The surface our binder covers belongs to TsaE, a tRNA threonylcarbamoyladenosine biosynthesis protein from Oscillospiraceae. Much of it is made of loops, with strands and helices alongside, and it mixes aromatic rings and leucines with hydroxyl groups and charges. Across it lies a helical minibinder of 73 residues.

Here is the target: MLRIETNSPEETRKAGKDFSKTLSPGAILALSGDLGCGKTEFVKGAADCFGGGDMVTSPTFALVNEYPGTVPVYHFDVYRLENPDPALCDWMDDYLFGDGICLIEWADNVRAVLPENTIWIYFKKDPARGENFREIIIC

And here is the starting binder: PRRYSQEEQREILLLFYRSAEELYEFSVETLRRYGATEEELAELERYYRERRPSMYELLIFGERIYQRIMARR

Backbone model:
Amino acid sequence: MLRIETNSPEETRKAGKDFSKTLSPGAILALSGDLGCGKTEFVKGAADCFGGGDMVTSPTFALVNEYPGTVPVYHFDVYRLENPDPALCDWMDDYLFGDGICLIEWADNVRAVLPENTIWIYFKKDPARGENFREIIIC
Amino acid sequence: PRRYSQEEQREILLLFYRSAEELYEFSVETLRRYGATEEELAELERYYRERRPSMYELLIFGERIYQRIMARR
């Protein structure tokens, strides 16, 4: 378990980049936290690691964006898939068991279909610590 | 391993809605949460009620408003 504190979007992006340097192709990161807690900024950092960070935008009205690079990054947003029938999530397997790095925003919605080796990352705000403060816990 | 085009992804997403009304309501909730203006929400409502779009057309219209919101951030 790794605990990171950040005080700006830039620090959160850097945390995503630094952590992603430790990843191998096929890694799956489940990002849990409310809107505005730093999930997408962390994804920008992860994509920075492999060359595609400036293209990152949350695919809330899609399902997955691919960012090219030295290792492809698959950025999911499953916000709209609350408690889905697992059979309706079979399309995810082509990415989850593929050759890239998967980063899944709102991953609690699809916990049942994620493999056991999924890395869970929790994002929290704490207004008492400042508007830009974020706590990031990597399990 | 198969990859899914944006069109295919939209079709998969639509399987999670039972009606155009359900999709519309969820789109309003989502866009409001991401900071849509009342004018943008009214734009979506006019489109939905006056043009009577298919679910696919409605999803694309919501996507365009979402992209506009993200572009101004």

The structures are computed, and every verdict on binding is a prediction drawn from the modelled interface, with nothing measured. Each trial makes one or two replacements in the best design so far, which I call the reference.

## Trial 1: E22D and Y48F

My guess, from the models, is that E22D with Y48F leaves binding about unchanged. We shorten an acid in the binder's second helix and remove a hydroxyl from a ring in its third. Neither position holds a steady contact with the target before or after, so there is probably little here to disturb. The starting design remains the reference.

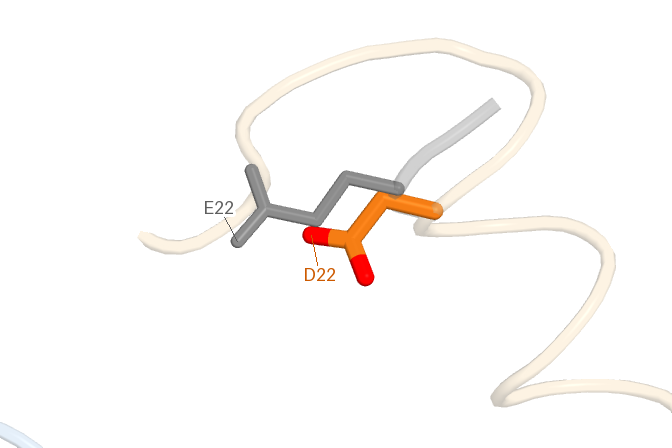
E22D, with the old side chain gray and the new one orange; target residues, blue in close-ups, are too distant to appear here. These views use one predicted model apiece and draw its polar contacts as dashes; only those that persist from model to model count as bonds in the text.

## Trial 2: L31N

What L31N produces is essentially unaltered predicted binding. This second-helix leucine rests against the target's F61, and the more polar asparagine still reaches that ring. Elsewhere the binder trades contacts: E22 gains a salt bridge to target R80, for instance, while T30 slips off target Y79. Those shifts may cancel, and we stay with leucine.

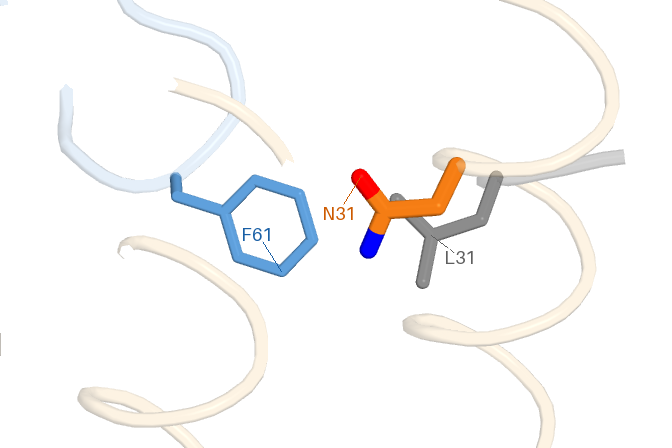
L31N beside the target's F61.

## Trial 3: Q9R

Let's talk about Q9R. It is predicted to hurt binding. The glutamine, in the first helix, lies against the target's L63 and V64 and hydrogen-bonds to their backbone. Arginine finds backbone partners too, at A62 and V64, but loses touch with L63. I infer that a long, charged side chain fits these nonpolar neighbours less well. The reference stands.

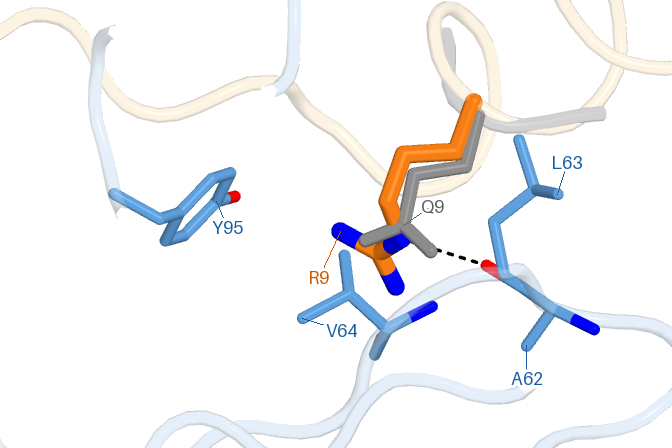
Q9R with the target's A62, L63, V64 and Y95.

## Trial 4: Y4I and Y17D

The predicted effect of Y4I with Y17D, judged against the reference, is a large reduction in binding. Both tyrosines sit in binder loops. Y4 nestles against the target's W91, D94 and Y95 and hydrogen-bonds to D94, while Y17 hydrogen-bonds to target R80. The variant cannot be placed reliably, so we have no new contacts to read. Losing two broad rings could well be costly, but I cannot divide the blame. Neither replacement is kept.

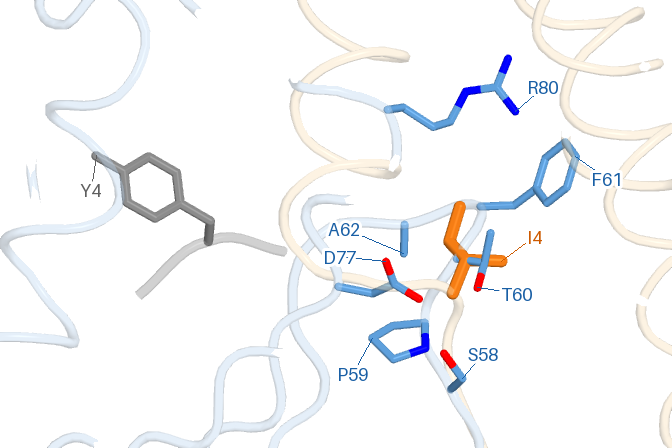
Y4I, with the variant laid onto the reference's pose and target residues including T60, F61 and R80 drawn.

## Trial 5: Y66L

Going by the prediction, I expect Y66L to weaken binding. In this reference, the fourth-helix tyrosine touches the target's T60 and F61 and hydrogen-bonds to both T60 and the backbone of S58. Leucine has no hydroxyl and keeps only the F61 contact, while the binder's Y17 also loses its bond to target R80. With the tyrosine so well engaged, that seems too much to give up, and the reference holds.

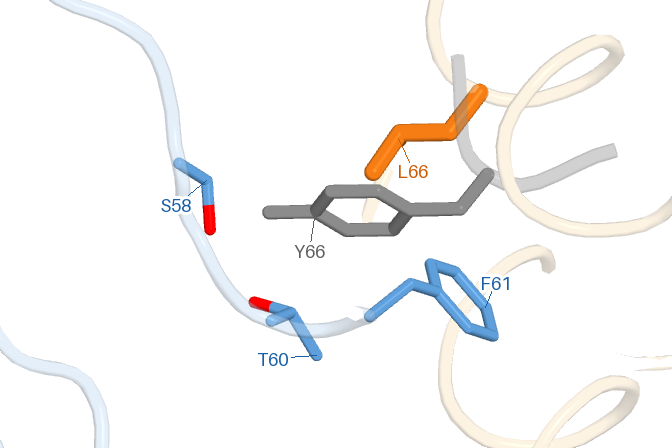
Y66L beside the target's S58, T60 and F61.

## Trial 6: L23I and T30I

What L23I and T30I produce together is much the same computed binding. Both sit in the second helix. Position 23 only grazes the target's R80 with either side chain. At 30, isoleucine keeps threonine's contacts with target F61 and Y79 and extends to T60 and R80, while binder E29 gains a hydrogen bond to Y79. The contacts don't explain why that wider reach brings no gain. We leave both behind.

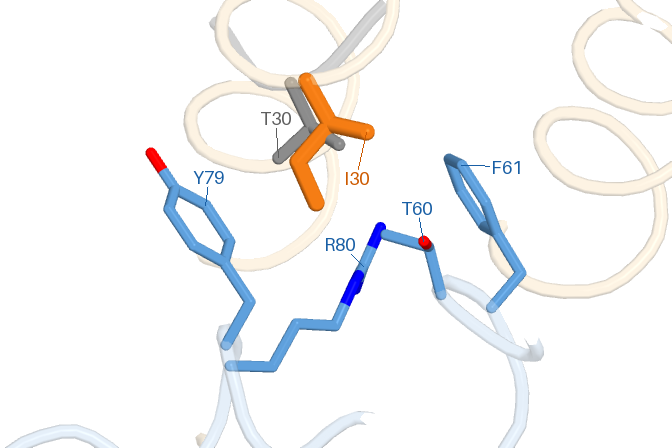
T30I among the target's T60, F61, Y79 and R80.

## Trial 7: Q9L and S27A

Now consider Q9L with S27A. The pair is predicted to help binding. In the first helix, leucine gives up glutamine's hydrogen bonds to the target backbone, but keeps L63 and V64 and reaches W91, all good company for a hydrocarbon side chain. In the second helix, alanine meets target F61 as serine does, without the hydroxyl.

The binder's hold on target R80 also rearranges: E22 gains a salt bridge and the F16 backbone a hydrogen bond, while Y17 loses its own bond. A better nonpolar match is a plausible explanation, though neither replacement can claim it alone. Both go into the new reference.

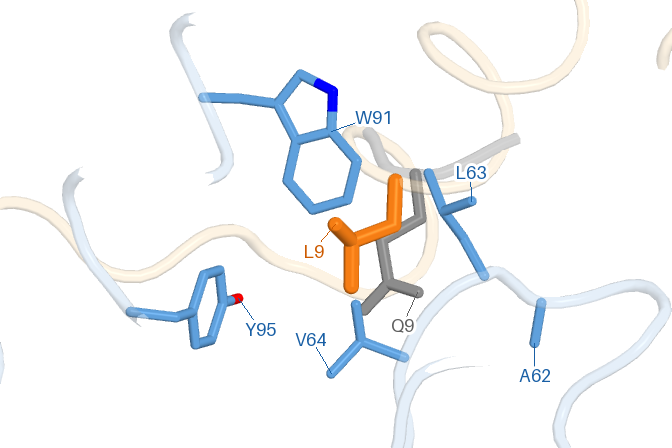
Q9L with the target's A62, L63, V64, W91 and Y95.

## Trial 8: L15T

Against this new reference, the effect of L15T on predicted binding is neutral. This first-helix leucine just brushes the target's L88, and the smaller, more polar threonine makes no lasting contact. Apparently so light a touch contributes little. We carry on with leucine.

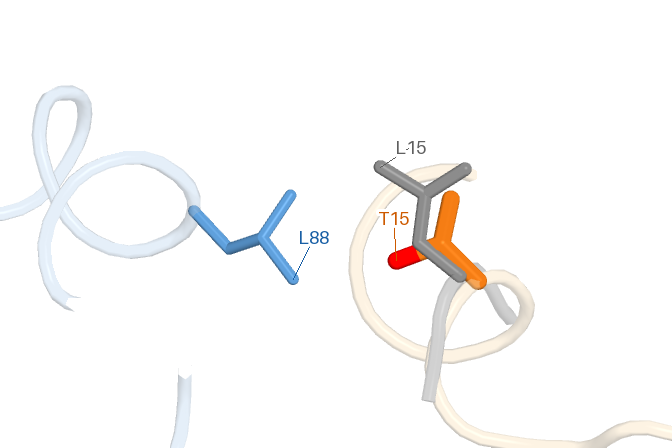
L15T near the target's L88.

## Trial 9: E63V

My reading of the prediction is that E63V weakens binding. Glutamate, in the fourth helix, lies against the target's F61, and so does valine. However, binder A27 loses F61 and binder L9 loses target L63, even as Y34 gains a hydrogen bond to target T60. Perhaps the short, branched valine, which is less at home in helices, alters how the binder sits. Glutamate stays.

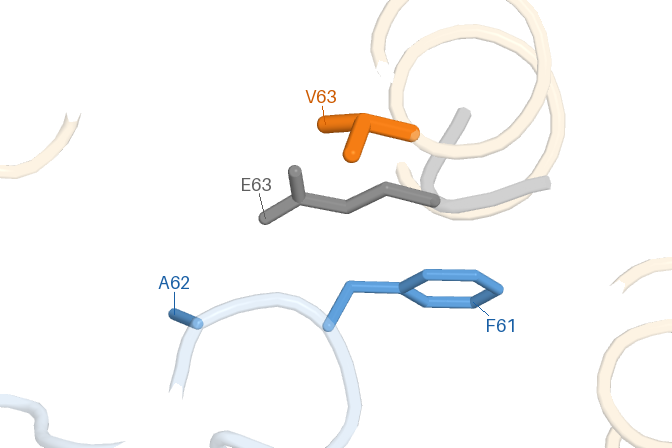
E63V beside the target's F61 and A62.

## Trial 10: E63R

What E63R produces, where the target is concerned, is much weaker predicted binding. Arginine still touches the target's F61, and no other contact changes, so the contacts don't account for the drop. Reversing the charge may upset the local electrostatics, but that is conjecture, and valine's result shows that a loss needs no reversal. Again we keep glutamate.

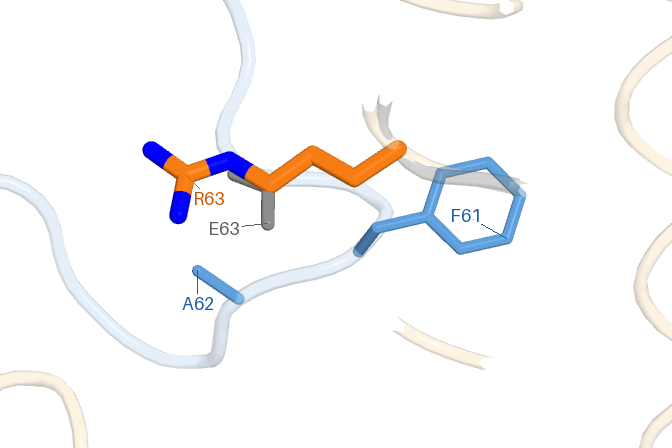
E63R beside the target's F61 and A62.

## Trial 11: Y17I

Let's turn to Y17I. It makes no real difference to modelled binding. In this reference, the loop tyrosine leans on the target's R80 without a hydrogen bond, and isoleucine does likewise. Elsewhere, binder T30 gains target T60, while the losses include binder R3's salt bridge to target D99. A nonpolar side chain seems sufficient at 17, even without a ring. The reference is unchanged.

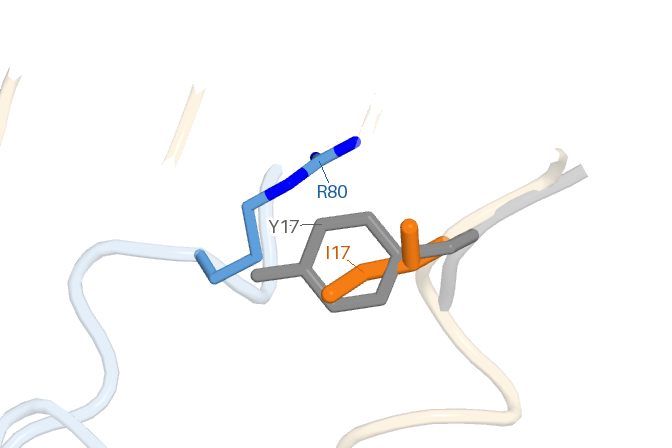
Y17I next to the target's R80.

## Trial 12: L13F and Y34F

Judged against the reference, the effect of L13F with Y34F is a reduction in predicted binding. From the first helix, L13 spans the target's F61, L63 and R80. The bulkier phenylalanine loses R80, and binder L9 comes away from L63. In the second helix, position 34 keeps target L35 without its hydroxyl. I suspect a poorer fit at 13, although the pair cannot establish that. Both are dropped.

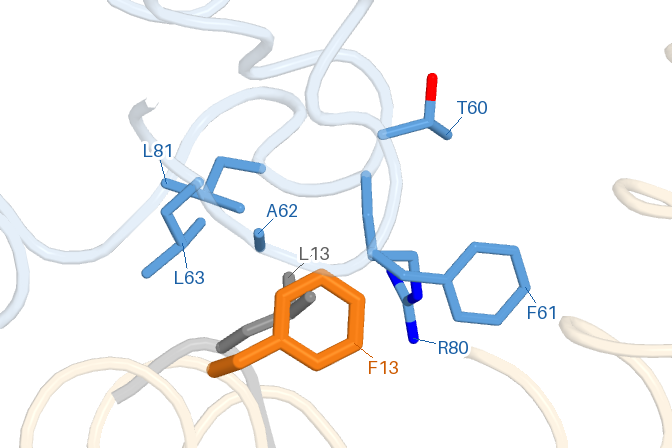
L13F with target residues including F61, L63 and R80.

## Trial 13: Y17Q and E22D

My guess, on the computed evidence, is that Y17Q with E22D weakens binding greatly. Both original residues engage the target's R80, the loop tyrosine by lying against it and the helical glutamate through a salt bridge. The variant has no trustworthy placement, so I can only suppose that a polar amide and a shorter acid together loosen that hold. E22D looks harmless in trial 1, but there it has no salt bridge to lose. We keep neither.

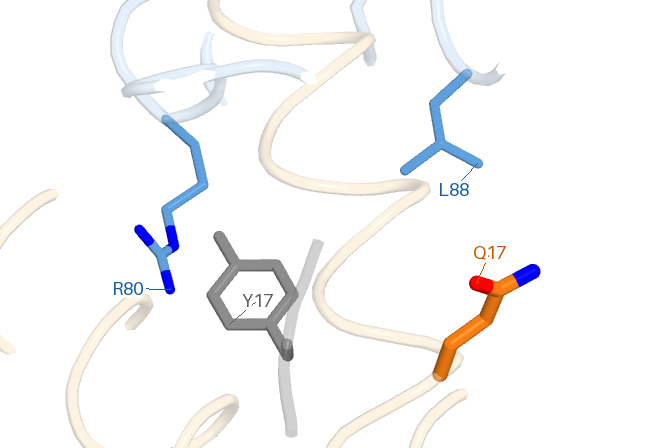
Y17Q, with the variant laid onto the reference's pose and the target's R80 and L88 drawn.

## Trial 14: Y34V and L59E

What we get from Y34V with L59E is roughly unaltered predicted binding. The small valine no longer reaches the target's L35. In the fourth helix, glutamate keeps leucine's contact with target F61 and adds a salt bridge to R80. Meanwhile the binder's first helix trades contacts, with I12 losing target L63 and L13 losing F61, but F16 gaining C89. Gains may offset losses, and the reference stays.

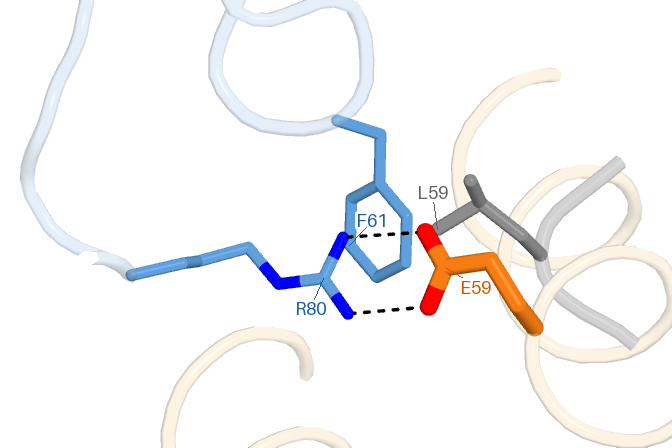
L59E with the target's F61 and R80.

## Trial 15: Y17F

Let's talk about Y17F. It helps binding, according to the prediction. Phenylalanine rests against the target's R80 just as tyrosine does, and the only other change is that binder L9 loses target L63, so the contacts offer no clear reason. One possibility is that the hydroxyl, having no hydrogen bond to the target in this reference, is costly to take out of water. Phenylalanine sheds it while keeping the flat face that isoleucine lacks. Y17F joins the reference.

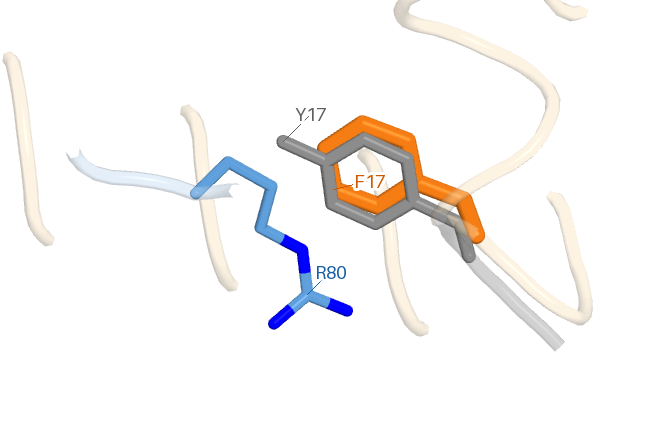
Y17F next to the target's R80.

## Trial 16: Y66L

The predicted effect of Y66L on binding, judged against the present reference, is an improvement. This is the replacement that loses in trial 5, so what differs? By now the tyrosine no longer engages the target's T60, and has only F61 and its bond to the S58 backbone. Leucine keeps F61.

Elsewhere, binder L31 leaves that ring, but L9 recovers target L63, and binder R2 and Q6 gain hydrogen bonds to target D94 and A62 respectively. My inference is that the tyrosine now offers less, and removing it lets the binder settle differently. Y66L is carried forward.

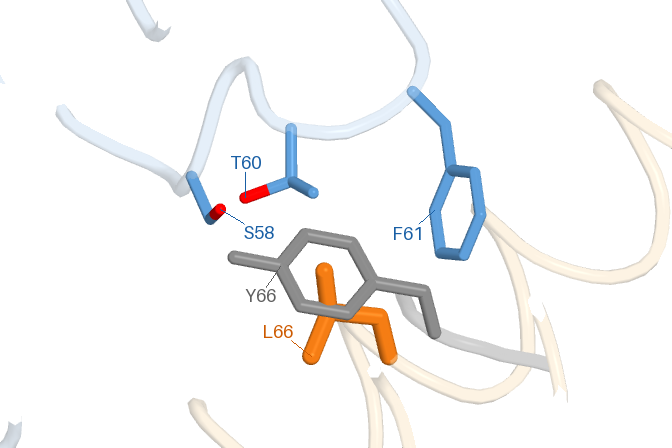
Y66L with the target's S58, T60 and F61.

## Trial 17: F26I and Y34L

From the models, I expect F26I with Y34L to weaken binding severely. The ring of F26, in the second helix, spans the target's T60, F61, Y79 and R80, whereas isoleucine holds on to none of them. Leucine at 34 leaves target L35 and merely skims S58. Since trial 14 tolerates losing L35, the missing F26 ring is my main suspect, though it is not tested alone. Both are set aside.

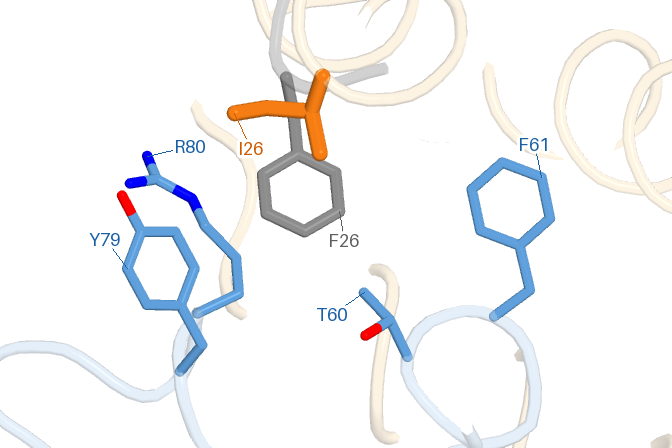
F26I with the target's T60, F61, Y79 and R80.

## Trial 18: L59D

What L59D produces is far weaker computed binding. Aspartate keeps leucine's contact with the target's F61 and forms a salt bridge to R80, but binder I12 loses target L63, L13 loses F61, and Q6 loses its bond to A62. Glutamate makes a similar trade in trial 14 without an overall penalty. The shorter aspartate may hold its charge nearer the nonpolar contacts or favor the helix less, though that earlier trial has another reference and a second replacement. Leucine stays.

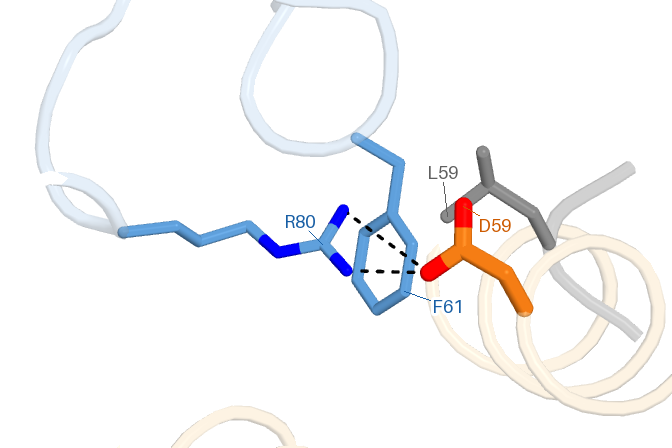
L59D with the target's F61 and R80.

## Trial 19: F16I

Let's look at F16I. It is predicted to hurt binding badly. This first-helix phenylalanine lies against the target's L81, P84 and L88, while its backbone hydrogen-bonds to R80. Isoleucine touches R80 and L81 but loses P84, L88 and the hydrogen bond. Being nonpolar is apparently not enough here without the reach of the ring. We keep phenylalanine.

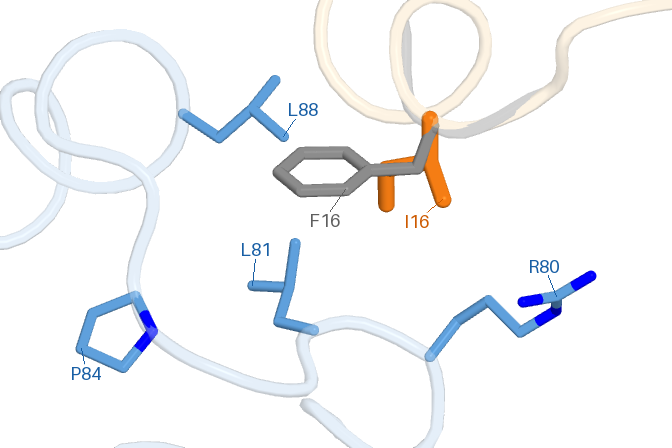
F16I with the target's R80, L81, P84 and L88.

## The design and its target

The best design overall is the reference from trial 16, carrying Q9L, Y17F, S27A and Y66L. Its interface is modelled with confidence, and it is predicted to bind far better than the start.

Here is its sequence: PRRYSQEELREILLLFFRSAEELYEFAVETLRRYGATEEELAELERYYRERRPSMYELLIFGERILQRIMARR

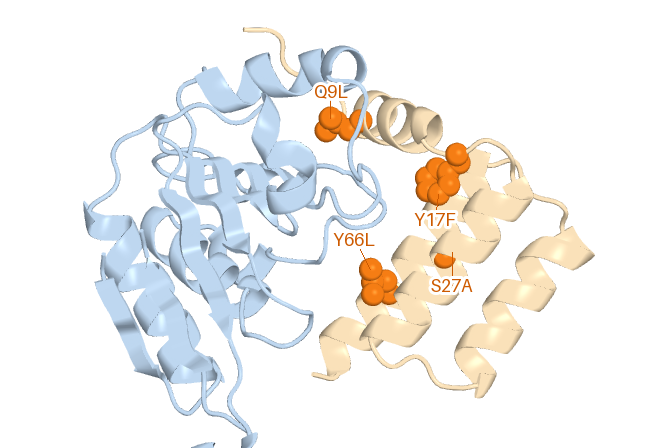
The whole final complex, with the target pale blue, the binder pale orange and the side chains that differ from the start as orange spheres.

So what does this target want? The predictions favor nonpolar side chains shaped to each patch. Binder F16 reaches across target L81, P84 and L88, and F26 appears to do similar work across T60, F61, Y79 and R80. Aliphatic residues at binder positions 9, 12 and 13 cover the region around target L63, with Y4 lying against W91 and Y95. Around target F61, the favored binder combination is A27, L59, E63 and L66, the last only in a setting where tyrosine has already lost T60. Target R80 is best served by phenylalanine at binder position 17, with E22 supplying a salt bridge.

The predictions argue against arginine at binder positions 9 or 63, valine at 63, aspartate at 59 and isoleucine at 16. Paired replacements also cast doubt on losing the rings at 4 and 26, enlarging 13, and putting aspartate or glutamine at 17. An extra contact or salt bridge does not by itself bring better predicted binding, so judge each replacement by what the rest of the interface keeps.